The starting design is a 70-residue helical minibinder that sits against the Pseudovibrio UPF0235 protein PsAD26_00092, using its third helix and the region where its first two helices meet. All structures and binding outcomes described here are computed, not measured.

Target sequence: MAEQERPWKLQADGILITVRLTPRSSKDQVEKIGEQSDSRPLVLARVRAVPEKGAANKAVANLFAKVLSVPKSSAEVIAGSTARIKTLRVYGEPQELQKRLEDHLS

Starting binder sequence: NALLFYLFLKGDPAELRRVYRREFRRQNPRAAGDEAAFDAAFHRFMRRNARRDARERRRRRRRRQQQQQQ

Computed backbone of the complex, before any changes:
């Protein structure tokens, strides 16, 4: 059996998360795991921030920092800054970050 | 640098990056405009401080657990 692919990858110094972001939402929320058109998984998130010039990127980074209980500076969008699907880097202890993310999504 | 670590923990991320860039340029005048060198140095700085923060959080957790035993 193939192992279930997760929308994150553990790194030595943290975690990389693939996120689909919905801006201009009624709330800031890390929702659930969804899929791309090619069935690759991603984390669905929504933020109240507008989709302009880094506001949504700052908001989603802050949201994940809160969910993962790390300083705001520890989270940043490192790819997909102008796209709906983004790569978020979160610095920290990778096993702890994964558990916190899994607990939130369960 | 105590100011940089404080900004890492409590400060605004944009301010942290600005203050770090100022210090990077001061220490590396020949690389002042080199964005790749800056990004690499900033990543190393962030990694170091995240490791320090994780160690301190674990130490605080252990102390609280010991105190909660009565």
């Amino acid at each position: 059996m193939a192992e279930q692919e997760r929308p994150w990858k553990l790194q030595a110094d943290g975690i990389l998360i693939t996120v689909r972001l919905t801006p201009r939402s009624s709330k800031d929320q890390v929702e659930k795991i969804g899929e791309q058109s090619d069935s690759r998984p991603l984390v669905l998130a929504r933020v109240r921030a507008v989709p302009e010039k880094g506001a949504a990127n700052k908001a989603v980074a802050n949201l994940f920092a809160k969910v993962l209980s790390v300083p705001k500076s520890s989270a940043e969008v490192i790819a997909g800054s102008t796209a709906r699907i983004k790569t978020l880097r979160v610095y920290g202890e990778p096993q702890e970050l994964q558990k916190r993310l899994e607990d939130h999504l369960s | 640098n105590a100011l940089l670590f404080y900004l890492f923990l409590k400060g605004d991320p944009a301010e942290l990056r600005r203050v770090y860039r100022r210090e990077f340029r001061r220490q590396n005048p020949r690389a002042a405009g080199d964005e790749a060198a800056f990004d690499a140095a900033f990543h190393r700085f962030m990694r170091r401080n995240a490791r320090r923060d994780a160690r301190e959080r674990r130490r605080r957790r252990r102390r609280r657990q010991q105190q909660q035993q009565q």

On binder helix 1, F8 makes a backbone hydrogen bond to target S73. Binder D12, in the following loop, forms a salt bridge with target K58, and binder P13 in helix 2 rests on target K72 and S73. Along helix 3, H43 hydrogen-bonds to target R89 and Y91. Binder H43, M46 and A50 gather around that tyrosine, with M46 also touching target S73, while binder R47 lies against target D13.

## Trial 1: H43D

Is H43D, in helix 3, bad news for binding? Yes, the prediction is very bad news. With aspartate, no reliable bound arrangement emerges. Its short, charged side chain probably cannot replace a ring that both hydrogen-bonds to target Y91 and rests against it.

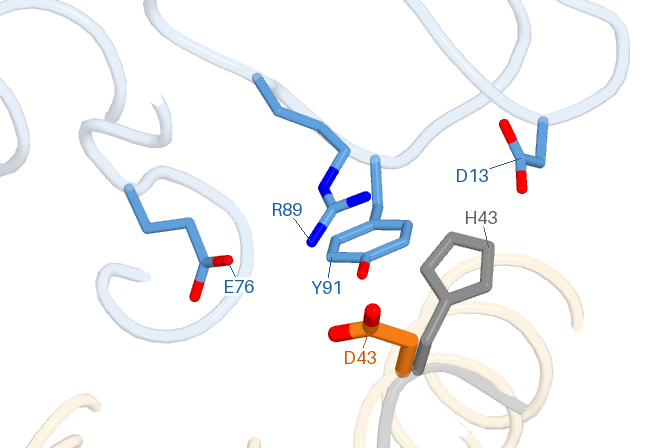
H43D laid onto the earlier pose, with the old side chain gray, the new one orange, and target D13, E76, R89 and Y91 blue. In every panel, a dashed line is a polar contact in that particular model; only those that persist from model to model count as bonds in the text.

## Trial 2: F8Y, D12L, R58H

Can you tell me whether combining F8Y, D12L and R58H gains or loses affinity? It loses a great deal of predicted affinity, and the binder's placement becomes uncertain. Leucine cannot keep the salt bridge to target K58, tyrosine adds a hydroxyl near target S73, and histidine replaces a helix 3 arginine that grazes the acidic target residues E93 and E96. This trial cannot divide the blame among them.

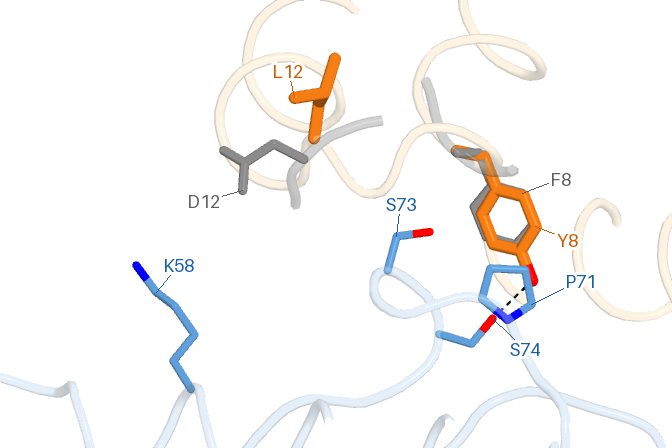
F8Y and D12L beside target K58, P71, S73 and S74.

## Trial 3: H43W

Relative to the current lead, still the starting design, would H43W be expected to raise or lower binding? Lower it, most likely by a lot. No convincing complex forms. Tryptophan offers a ring and a hydrogen-bond donor, but it may be too bulky for histidine's place beside target R89 and Y91.

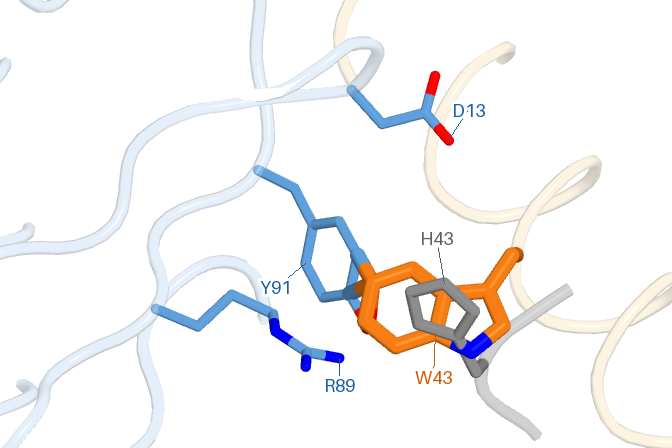
H43W beside target D13, R89 and Y91.

## Trial 4: D53H

Up, down, or flat: predicted binding after D53H? Up, and this variant becomes the current lead. The aspartate in helix 3 only brushes target P71, whereas histidine settles against it. Contact between the two rings plausibly helps in this version of the binder.

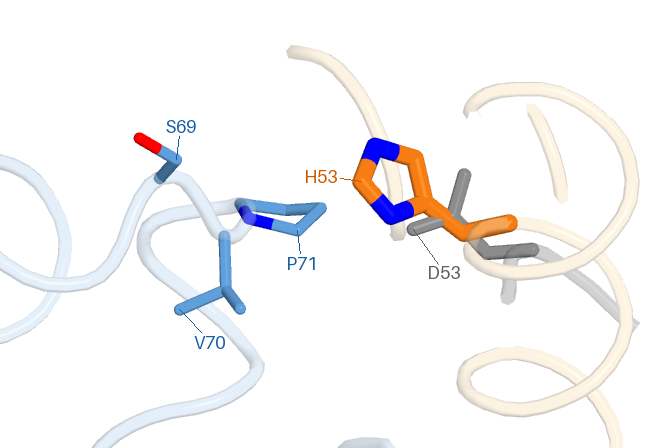
D53H beside target S69, V70 and P71.

## Trial 5: H43I

Should we prioritize H43I when choosing binders to make? No, predicted binding falls steeply. In the current lead, H43 touches and hydrogen-bonds to target D13 and Y91. Isoleucine retains only contact with D13, and binder A50 also comes away from Y91. The histidine's polar ring appears to help seat helix 3.

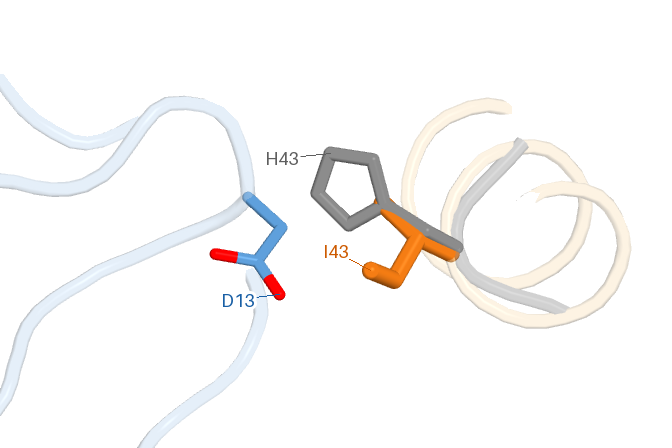
H43I beside target D13, with the old binder laid onto the new pose.

## Trial 6: D12K

May I ask whether D12K is bad news for binding? Yes, modelled binding weakens. The loop aspartate only skims target K58 in the current lead, and lysine finds no lasting partner. Putting a positive charge near another probably turns a loose attraction into repulsion.

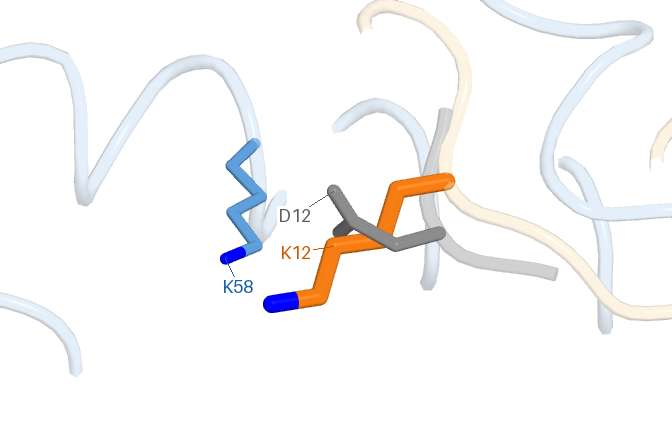
D12K beside target K58.

## Trial 7: F8D, L9F, M46F

Does the variant with F8D, L9F and M46F gain or lose affinity? It is predicted to lose heavily, with no dependable docking. Aspartate removes the F8 ring, which now lies on target P71. The phenylalanines enlarge L9, at the edge of that proline, and M46, which fits against target S73 and Y91. Lost packing or crowding could each be responsible.

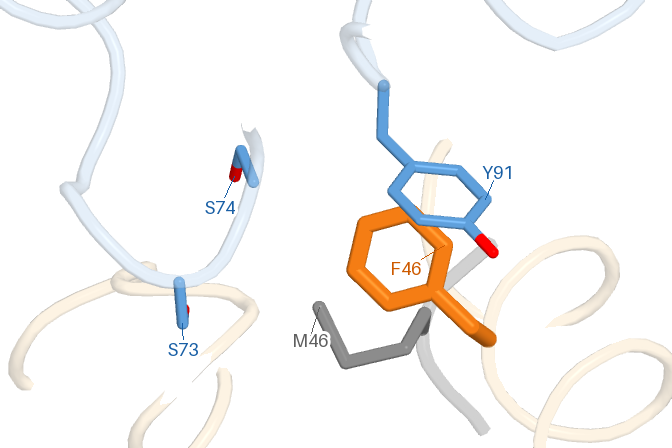
M46F laid onto the earlier pose, beside target S73, S74 and Y91.

## Trial 8: G11L

Would you expect G11L to raise or lower binding relative to the current lead? Raise it greatly, by the prediction, so it is carried forward with D53H. The loop glycine hardly reaches target K72, while leucine makes a backbone-to-backbone hydrogen bond with target S73. Since that bond involves no side chain, leucine may work by restricting a flexible loop to a suitable shape.

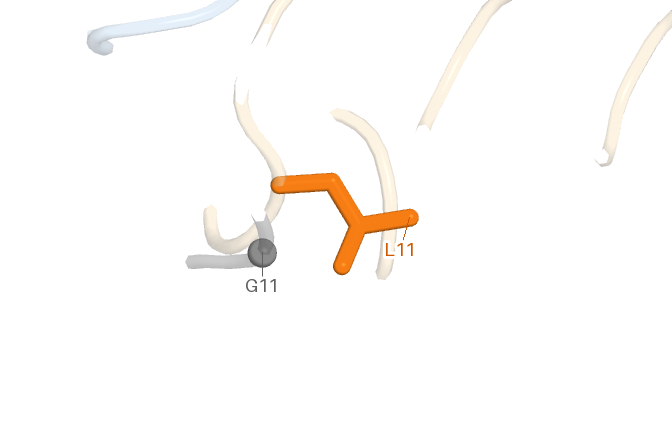
G11L, with no target residue close enough to draw.

## Trial 9: F42H

Is computed binding up, down, or flat after F42H? Down. Neither residue makes steady contact with the target from this helix 3 position, so the contacts do not explain the loss. Perhaps phenylalanine supports the binder's own fold.

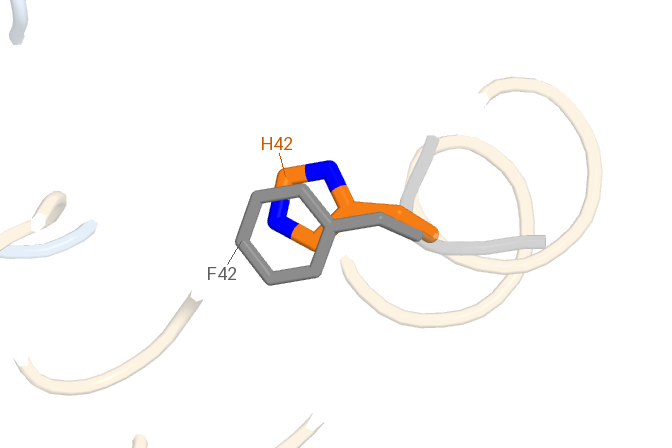
F42H, with no target residue near enough to show.

## Trial 10: H53D

Should we prioritize H53D, which restores the original residue? There is no particular reason to, as predicted binding is about the same, and the current lead keeps H53. Aspartate now rests on target P71, as histidine does. With binder L11 present, histidine's earlier advantage seems to fade, suggesting that a mutation's value depends on the rest of the design.

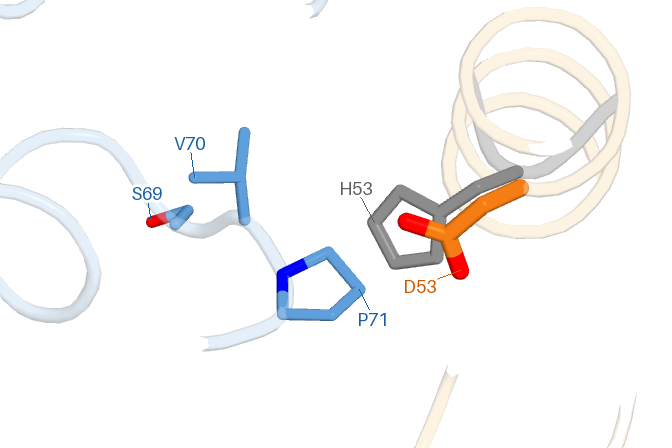
H53D beside target S69, V70 and P71.

## Trial 11: F8I

Would F8I be bad news for binding? Yes, the predicted loss is large. Phenylalanine covers target P71 and makes the backbone hydrogen bond to target S73, but the isoleucine variant cannot be placed with confidence. Hydrophobicity alone seems insufficient, and a flat ring may fit the proline better than a branched chain.

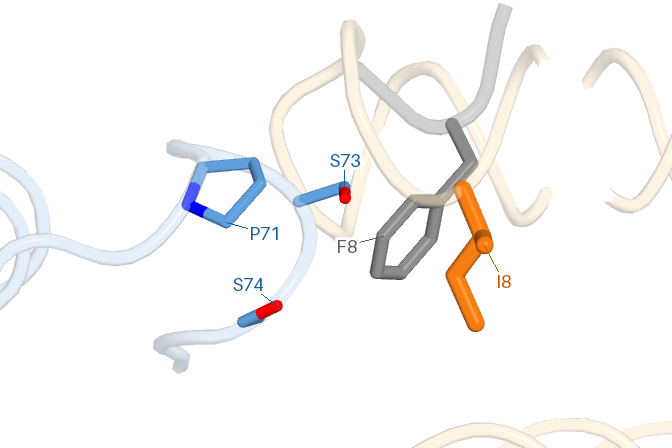
F8I laid onto the earlier pose, beside target P71, S73 and S74.

## Trial 12: H53I

Compared with the current lead, should H53I raise or lower binding? It is expected to lower it sharply. Histidine sits against target P71, while isoleucine leaves the complex poorly defined. Because aspartate is tolerated here, the trouble is more likely isoleucine's branched, nonpolar side chain than the missing ring.

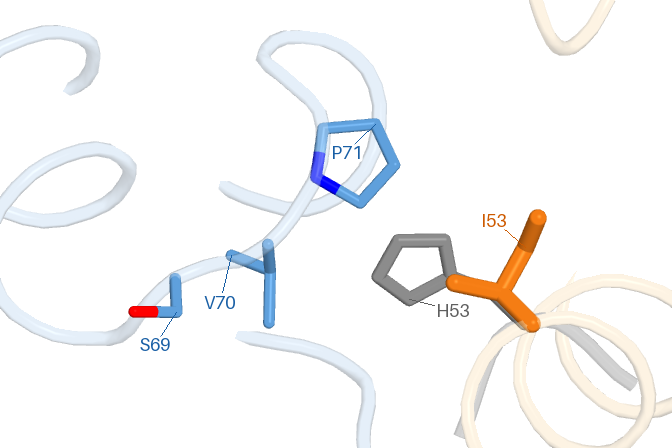
H53I laid onto the earlier pose, beside target S69, V70 and P71.

## Trial 13: L9F, L11Y, D12Y

Up, down, or flat: binding after L9F, L11Y and D12Y together? Far down in the prediction, with no trustworthy bound position. In the current lead, L9 grazes target P71, L11 bonds to the backbone of target S73, and D12 pairs with target K58. The aromatic replacements remove that charge pair and may distort the loop, though their effects cannot be separated.

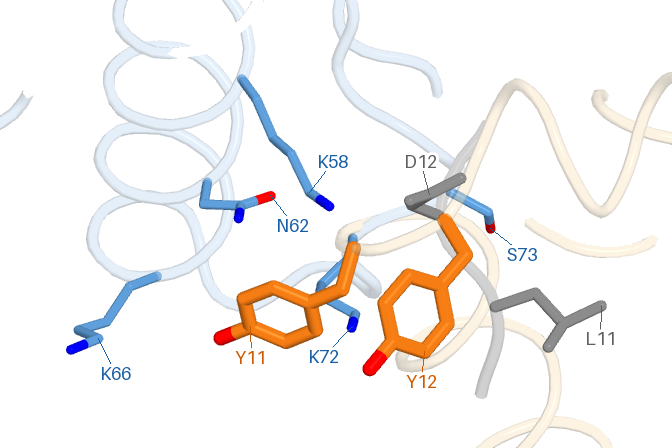
D12Y and L11Y laid onto the earlier pose, beside target K58, N62, K66, K72 and S73.

## Trial 14: F8W

Tell me, does the F8W variant gain or lose affinity? Its computed affinity drops a long way. Yet tryptophan keeps the contact with target P71 and the backbone hydrogen bond to target S73, and adds a further hydrogen bond to that serine. The contacts do not account for the result, although the larger ring might strain the fit.

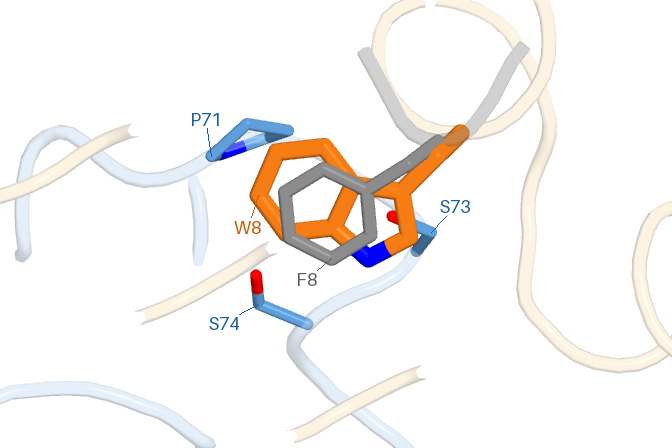
F8W beside target P71, S73 and S74.

## Trial 15: P13A, N49M, A54V

Does the combination of P13A, N49M and A54V deserve priority? Yes, predicted binding rises, and all three enter the current lead. Binder A13 touches target S73 and E76, as the proline does just before the change. In helix 3, position 49 has no steady target contact either way. V54 presses on target E93, where alanine only skims target E93 and E96, and binder R57 gains a hydrogen bond to the backbone of target S69. A snugger helix 3 is a reasonable inference, but no single mutation can take the credit.

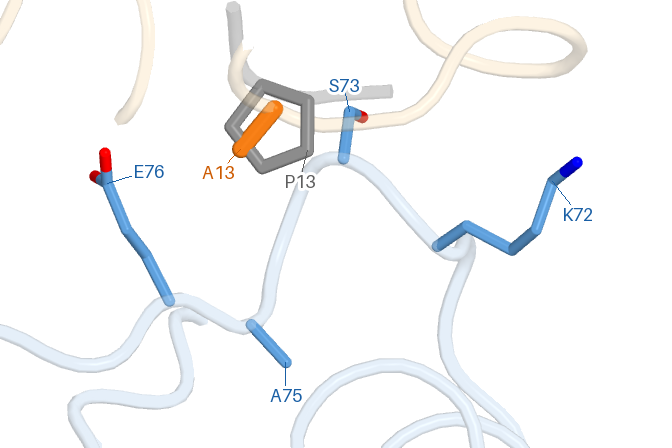
P13A beside target K72, S73, A75 and E76.

## Trial 16: F8Y

Is F8Y on its own bad news for binding? No, the prediction is neither good nor bad, and the current lead keeps F8. Tyrosine preserves the contacts with target P71 and S73 and adds a hydrogen bond to target S74, without evident benefit. This hints that D12L or R58H drives the loss in trial 2, although the surrounding design differs.

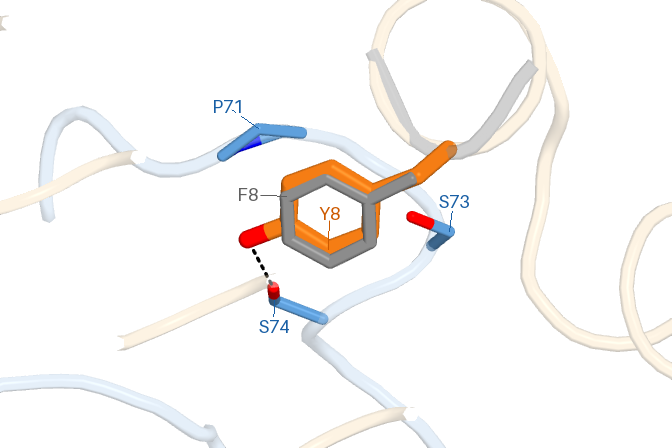
F8Y beside target P71, S73 and S74.

## What the target wants

The best design carries G11L, P13A, N49M, D53H and A54V. It is predicted to bind far better than the start, with a confidently modelled interface.

Final binder sequence: NALLFYLFLKLDAAELRRVYRREFRRQNPRAAGDEAAFDAAFHRFMRRMARRHVRERRRRRRRRQQQQQQ

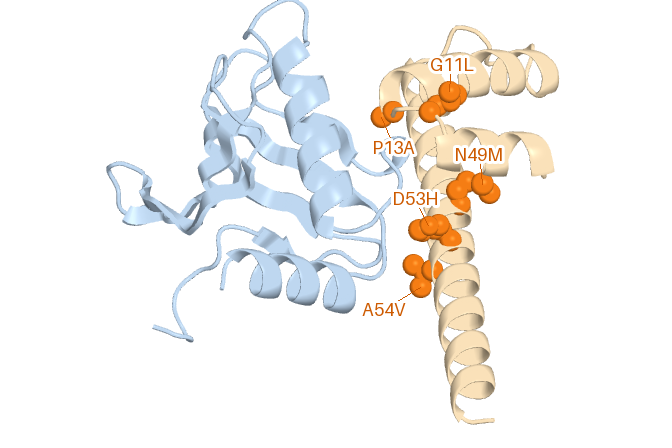
The whole final complex, with the target pale blue, the binder pale orange, and side chains that differ from the start as orange spheres.

The predictions favor a binder that holds the target's P71 to S73 stretch together with its Y91 patch. For the former, they favor phenylalanine or tyrosine at binder position 8, leucine at 11 with its backbone bonded to target S73, and aspartate at 12 facing target K58. Histidine or aspartate serves at binder position 53 once L11 is present. For the latter, they favor histidine at binder position 43, bridging target D13 and Y91, with nonpolar binder M46 and A50 against the tyrosine. Around these patches, binder R17 and R58 form salt bridges with target E76 and E96 respectively, and binder V54 meets target E93, though none of these is tested alone.

The predictions disfavor aspartate, tryptophan or isoleucine at binder position 43, isoleucine or tryptophan at 8, lysine at 12, isoleucine at 53, and histidine in place of F42. They also give no automatic reward for an extra hydrogen bond: at position 8, the size and shape of the ring appear to matter more.